Target, a STAS domain-containing protein from Mycobacteriaceae: MTITPLHGHSRPHARATHSDRLSVSTRSWGPRSARHICIAVRGEVDTVNAKDFAVAVCEAADGHAVVEVDLQALGFLAVDGIAALHAINAQLLRHDVAWSVTPSRAVSRLLTLCDPEGVIPRADAPAEPSAAEPA

Starting minibinder, 86 residues: SDEAVERLYSILMKMLRRFRKALASGDPDEEGATEAFREVEREVKKAYEEVVKENGGNEELEDMVAFFMKFFRKIMEFILDLMKLN

The predicted pose of the binder on its target:
């Protein structure tokens, strides 16, 4: 019996985007009807490269139903990067893409200040039940 | 200082929420995204003027408005850039 099997394999695929201070790599998997991708961003996002950051994330996300953006290795994120995250969010929502961001500690602090309502979906640790104090 | 700053900040966060909803809802094109930004711009200016009338102007309020106006504009500009990816 020889039914032609699917030749495509779920494989890690790193796609690096190079700039002086920004590197992007990707890994995608899952069925063709509901592709997942993890977009890992390393380095720094500043006023100069925030547009490149937003474009790289959205280009990598294209064709995927679920997007995870891993910012744990970002050493610095300028406020322009938060504006980029809001733009990414609007673009992905318009295309019905589910997404989340895993922030570094520094990014998490900035999101608390600039996104207090938590519009940017975060993949955080389980919420604590105890009362939180305002800072 | 504290009351005026917190009041203006609360209004600005409300405007950010409305702006994001306008950009994500319906089927906006480039003209719709630009109009959403201009509506927020008008509302931010009104809110600033009202806070200044009640509390007087100061550098902190001016810096906050300038910061958020640049922030909203950058969000619009990045969205317009992302709309062009296909």
């Amino acid at each position: 019996m020889t039914i032609t099997p699917l030749h495509g394999h779920s494989r890690p695929h790193a796609r690096a985007t190079h700039s002086d201070r920004l590197s992007v790599s990707t890994r995608s998997w899952g069925p063709r009807s509901a592709r997942h991708i993890c977009i890992a961003v390393r380095g720094e996002v500043d006023t100069v490269n925030a547009k490149d950051f937003a474009v790289a994330v959205c280009e990598a996300a294209d064709g995927h139903a679920v997007v995870e953006v891993d910012l744990q290795a970002l050493g610095f994120l300028a406020v322009d990067g938060i504006a980029a995250l809001h733009a990414i969010n609007a673009q992905l929502l318009r295309h019905d893409v589910a997404w989340s961001v895993t922030p570094s500690r520094a990014v998490s602090r900035l999101l608390t200040l600039c996104d207090p309502e938590g519009v940017i979906p975060r993949a955080d640790a389980p919420a604590e039940p105890s009362a939180a104090e305002p800072a | 200082s504290d009351e005026a700053v917190e009041r203006l900040y609360s209004i600005l966060m409300k405007m950010l929420r409305r702006f994001r909803k306008a950009l994500a809802s319906g089927d906006p094109d480039e003209e719709g995204a630009t109009e959403a930004f201009r509506e927020v711009e008008r509302e931010v200016k009104k809110a600033y003027e009202e806070v200044v009338k009640e509390n007087g102007g100061n550098e902190e309020l001016e810096d906050m408005v300038a910061f958020f106006m640049k922030f909203f504009r950058k969000i619009m500009e990045f969205i317009l850039d992302l709309m062009k990816l296909n």

The target site was mostly helical. Its nonpolar middle included Ala54, Val55, Ala83, Ala87 and Ala90, bordered by charged residues such as Lys51, Asp80 and Arg94. The binder laid its third helix across this surface, while its first helix reached the target loop around Glu117. Every structure and binding outcome here came from computation, not measurement.

## Trial 1: Position 78

The first swap was binder phenylalanine 78 to glutamate. The ring had rested against target Ala50, Lys51, Ala83 and Ala84. The variant was predicted to bind far less avidly than the parent sequence, meaning the best design so far, which only an improvement replaced. No reliable bound arrangement emerged, probably because burying a charge among alanines is costly.

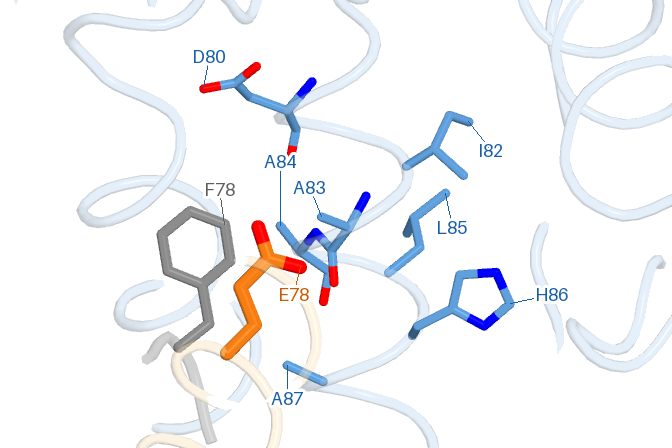
Phenylalanine 78 to glutamate, overlaid on the earlier pose near target Ala83 and Ala84, with the old side chain gray, the new one orange and target residues blue. These views use one predicted model apiece and draw its polar contacts as dashes; the text counts only contacts that most of the models share.

## Trial 2: Position 86

Asparagine 86 to aspartate changed the binder's last residue, which had only grazed target Asp62. Engineered into the parent sequence, the swap tightened predicted binding and was kept. Asp86 formed hydrogen bonds with target Gln91 and His95 and a salt bridge with Arg94. Since asparagine and aspartate are nearly the same size, the new charge was the likely cause.

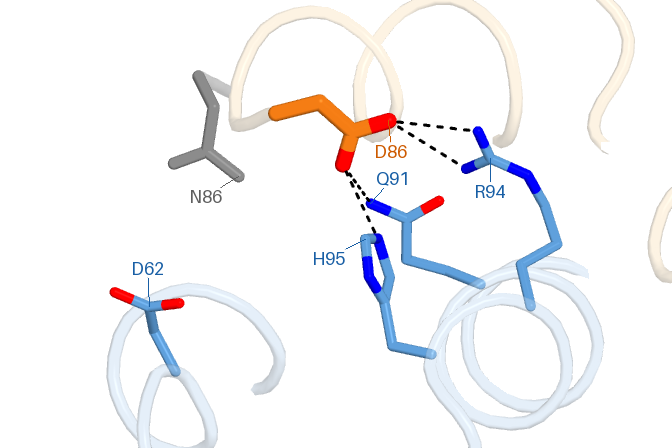
Asparagine 86 to aspartate, with target Asp62, Gln91, Arg94 and His95.

## Trial 3: Positions 23 and 86

This trial paired leucine 23 to glutamate with aspartate 86 to alanine. Binder Leu23 had brushed target Ala90 and Arg94, while Asp86 had held Gln91, Arg94 and His95. The result was modelled as a far looser binder than the parent sequence. Neither new residue kept a stable target contact. Losing the aspartate's bonds probably hurt, though the two effects could not be separated.

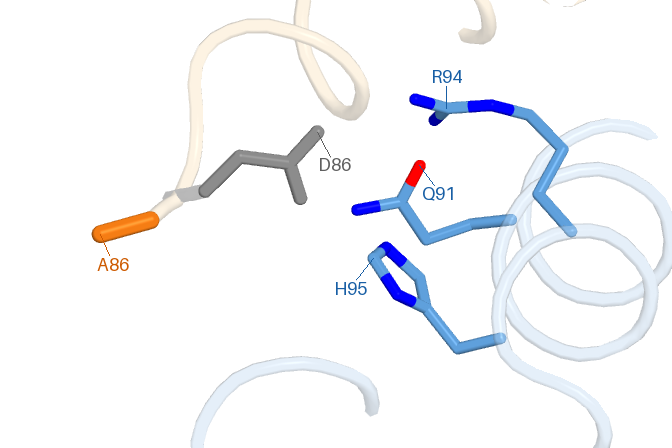
Aspartate 86 to alanine, with target Gln91, Arg94 and His95.

## Trial 4: Position 82

Leucine 82 to methionine altered a binder residue nestled among target Ala54, Val55, Cys58, Ala87, Ile88 and Gln91, its backbone hydrogen-bonded to Gln91. Predicted affinity was far lower than for the parent sequence, and the binder could not be placed with confidence. Methionine is also nonpolar, so the pocket probably depended on leucine's shorter, branched shape.

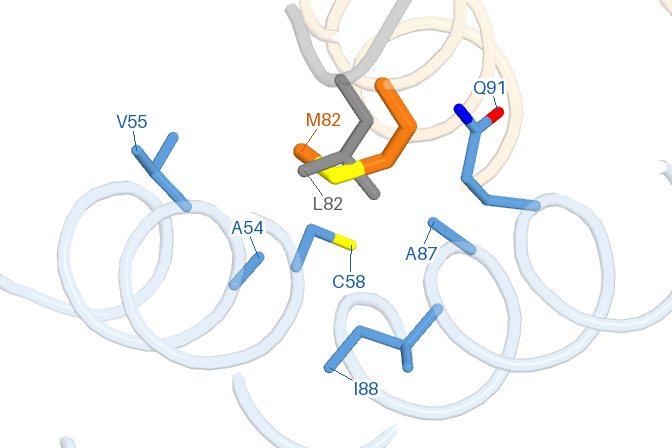
Leucine 82 to methionine, with target Ala54, Val55, Cys58, Ala87, Ile88 and Gln91.

## Trial 5: Position 85

Leucine 85 to phenylalanine enlarged a binder side chain lying against target Val55 and Glu59. Computed recognition of the target was much poorer than in the parent sequence. The ring kept both neighbours, but binder Ala24 lost target Leu93, and binder Met83 lost target Arg94. The extra bulk may have shifted the whole binder.

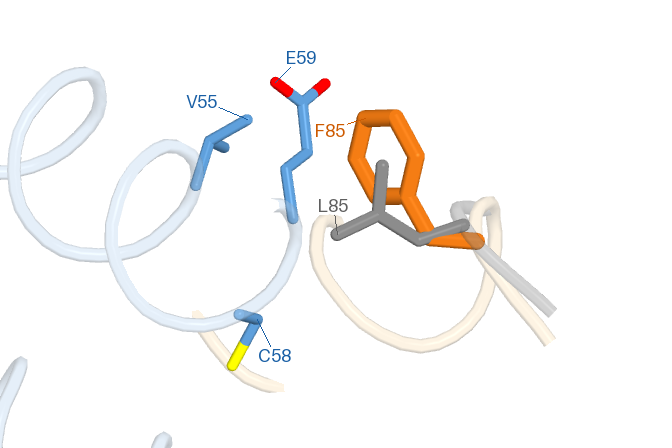
Leucine 85 to phenylalanine, with target Val55, Cys58 and Glu59.

## Trial 6: Position 81

Aspartate 81 to tyrosine replaced the binder's salt-bridge partner for target Lys51. With tyrosine in place, the binder underperformed the parent sequence in the predictions. The ring touched target Lys51 and Val55, but the salt bridge disappeared, as did contacts elsewhere with target Leu93, Ile88 and Glu59. Added nonpolar surface apparently did not repay those losses.

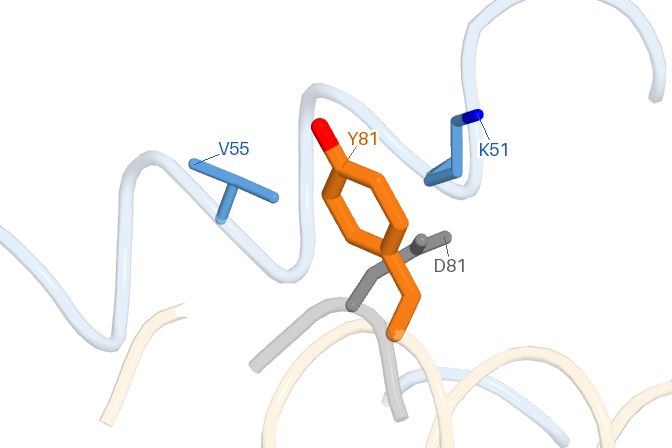
Aspartate 81 to tyrosine, with target Lys51 and Val55.

## Trial 7: Position 86

Aspartate 86 to glutamine revisited the binder residue bonded to target Gln91, Arg94 and His95. This variant was expected to bind less avidly than the parent sequence. Glutamine only skimmed those partners. Both neutral amides had now trailed aspartate, suggesting that the position needed negative charge as well as polarity.

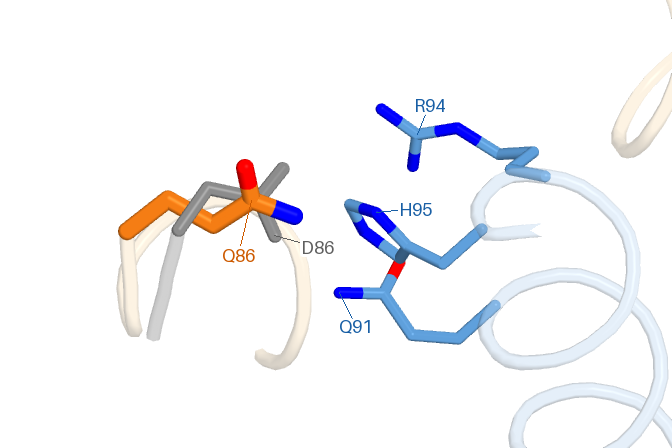
Aspartate 86 to glutamine, with target Gln91, Arg94 and His95.

## Trial 8: Position 85

Leucine 85 to isoleucine moved the branch point of the binder side chain touching target Val55 and Glu59. Introduced into the parent sequence, it loosened predicted binding. Ile85 retained only Val55, and binder Met83 again parted from target Arg94. These isomers are similarly hydrophobic, so shape was the likely difference.

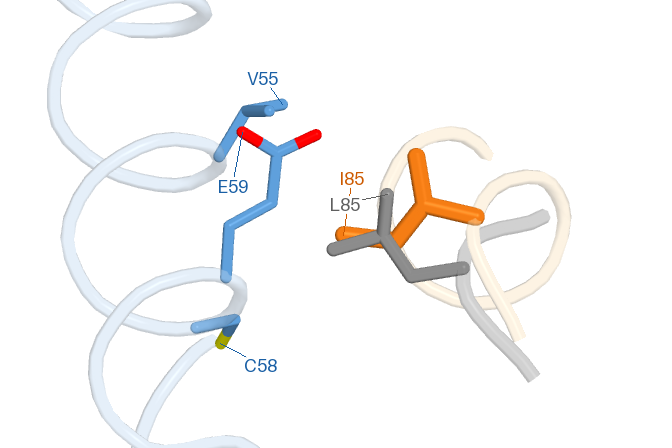
Leucine 85 to isoleucine, with target Val55, Cys58 and Glu59.

## Trial 9: Position 78

Phenylalanine 78 to tyrosine added a hydroxyl to the binder ring covering target Ala50, Lys51, Ala83 and Ala84. The result was modelled as about as tight a binder as the parent sequence and was not kept. Tyr78 preserved those contacts and hydrogen-bonded to target Asp80. That bond may have merely replaced bonds to water, leaving the ring to do the work.

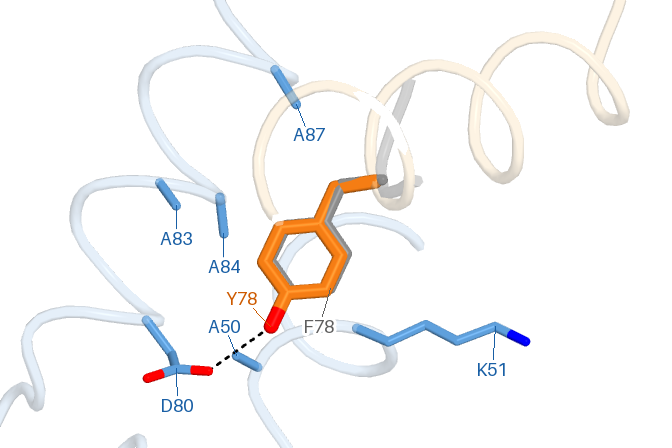
Phenylalanine 78 to tyrosine, with target Ala50, Lys51, Asp80, Ala83 and Ala84.

## Trial 10: Position 85

Leucine 85 to asparagine put a polar group where the binder had met target Val55 and Glu59. Computed affinity fell far below that of the parent sequence. Asn85 scarcely reached Val55, and binder Ala24 lost target Leu93. Taken with the other swaps here, this suggested a need for both leucine's nonpolar character and its shape.

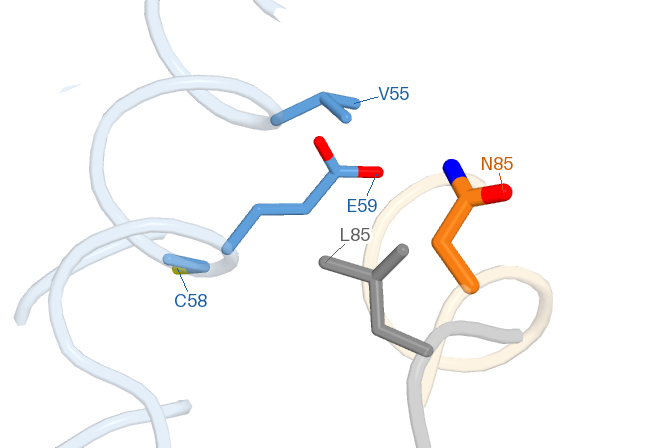
Leucine 85 to asparagine, with target Val55, Cys58 and Glu59.

## Trial 11: Position 79

Isoleucine 79 to leucine changed a binder residue seated against target Ala87 and Ala90. Predicted recognition improved over the parent sequence, and the swap was carried forward. Leu79 kept Ala90 and traded Ala87 for Gln91. Its branching may have fitted this surface better, and leucine also generally favors helices more than isoleucine does.

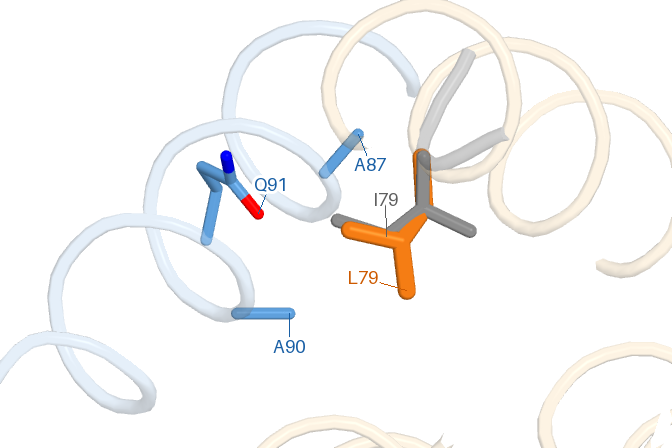
Isoleucine 79 to leucine, with target Ala87, Ala90 and Gln91.

## Trial 12: Positions 17 and 67

Arginine 17 to glutamate came with phenylalanine 67 to asparagine. Binder Arg17 had formed a salt bridge with target Glu117, and Phe67 had leaned on target Val79. With both in place, the binder roughly matched the parent sequence in predicted binding, and neither was kept. Glu17 lay against the like-charged Glu117, Asn67 found no lasting partner, and binder Leu85 lost target Val55. These contacts did not explain the unchanged outcome, though perhaps the lost ones had contributed little.

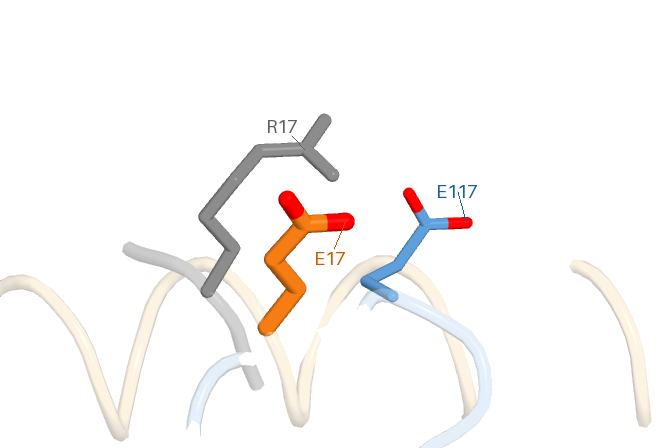
Arginine 17 to glutamate, with target Glu117.

## Trial 13: Positions 9 and 17

Tyrosine 9 to isoleucine accompanied arginine 17 to aspartate. Binder Tyr9 had only brushed target Leu113 and Pro116, while Arg17 had paired with Glu117. The variant was predicted to bind more avidly than the parent sequence, and both swaps were kept. Ile9 made no consistent target contact, and Asp17 sat near the like-charged Glu117. The contacts offered no explanation, and neither swap could be credited alone.

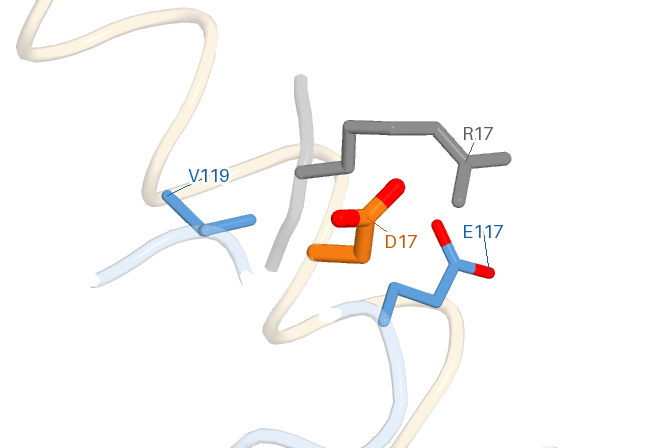
Arginine 17 to aspartate, with target Glu117 and Val119.

## Trial 14: Position 83

Methionine 83 to arginine replaced a binder side chain lying along target Arg94. Built into the parent sequence, it greatly loosened modelled binding. Arg83 still touched Arg94 and gained a hydrogen bond to target Gln91, but repulsion between the neighbouring positive charges probably outweighed that gain.

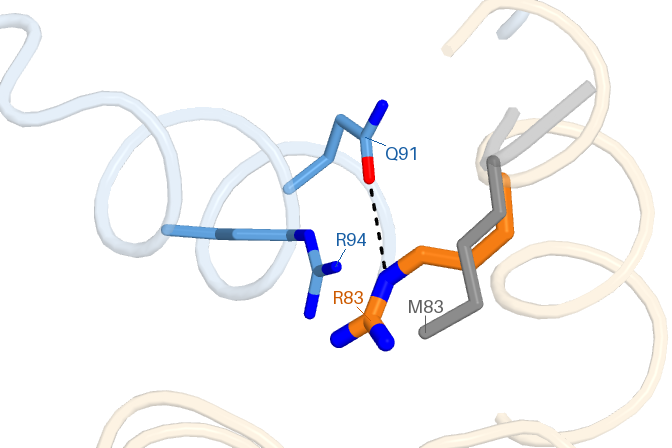
Methionine 83 to arginine, with target Gln91 and Arg94.

## Trial 15: Positions 20 and 75

Arginine 20 to alanine was combined with isoleucine 75 to alanine. Binder Arg20 had contacted target Val119, and Ile75 had covered target Ala83 and His86. The result was a looser predicted binder than the parent sequence. Ala20 just reached target Ala90, and Ala75 retained only Ala83. The shorter side chains probably left gaps, although either swap or both could have been responsible.

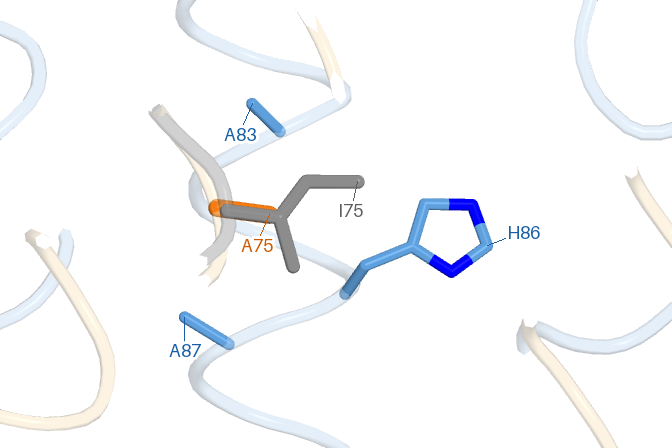
Isoleucine 75 to alanine, with target Ala83, His86 and Ala87.

## Trial 16: Position 24

Alanine 24 to isoleucine enlarged a binder residue touching target Leu93. With isoleucine in place, the binder outperformed the parent sequence in the predictions, and the swap was kept. Ile24 reached target Ala90 as well as Leu93, plausibly filling nonpolar space that alanine had left open.

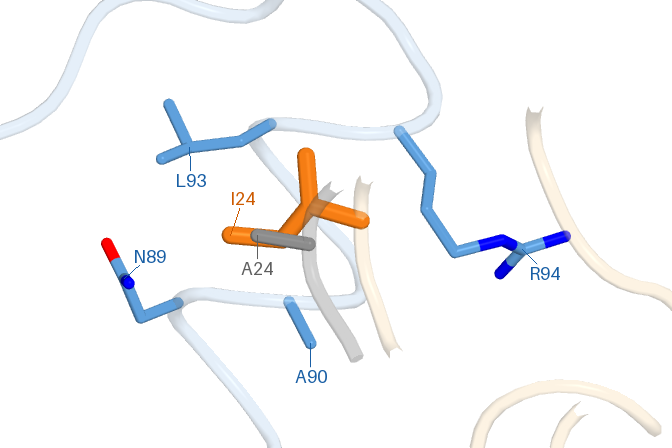
Alanine 24 to isoleucine, with target Asn89, Ala90, Leu93 and Arg94.

## What the predictions favored

The best design overall: SDEAVERLISILMKMLDRFRKALISGDPDEEGATEAFREVEREVKKAYEEVVKENGGNEELEDMVAFFMKFFRKIMEFLLDLMKLD

It carried Ile9, Asp17, Ile24, Leu79 and Asp86, and was predicted to bind far better than the starting design, through a confidently modelled interface.

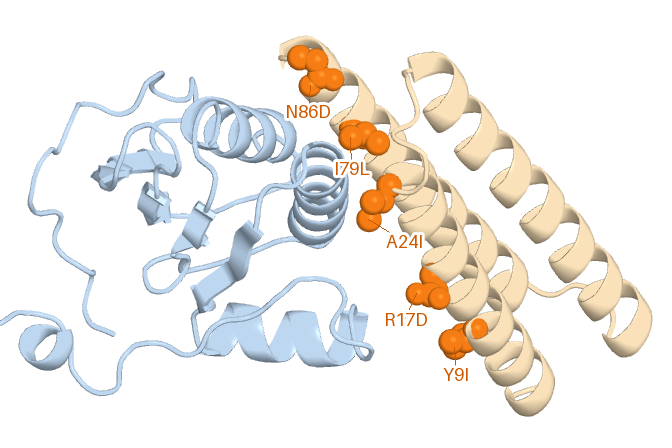
The final complex, with the target pale blue, the binder pale orange and side chains that differ from the start as orange spheres.

The predictions favored a closely fitted nonpolar face on the binder's third helix: an aromatic ring at 78, leucines at 79, 82 and 85, and methionine at 83. On the first helix, they favored isoleucine at 24, against target Ala90 and Leu93. Around this core, they preferred binder aspartates at 81 and 86, paired with target Lys51 and Arg94. Binder Arg20 and Ile75 were supported only as a pair, while Phe71 and Lys74 made contacts but were never varied. The salt bridge to target Glu117 appeared dispensable.

The predictions argued against burying a charge at binder position 78, placing a positive charge at 83, neutralizing 81 or 86, and reshaping the leucines at 82 and 85, where even conservative swaps weakened computed binding.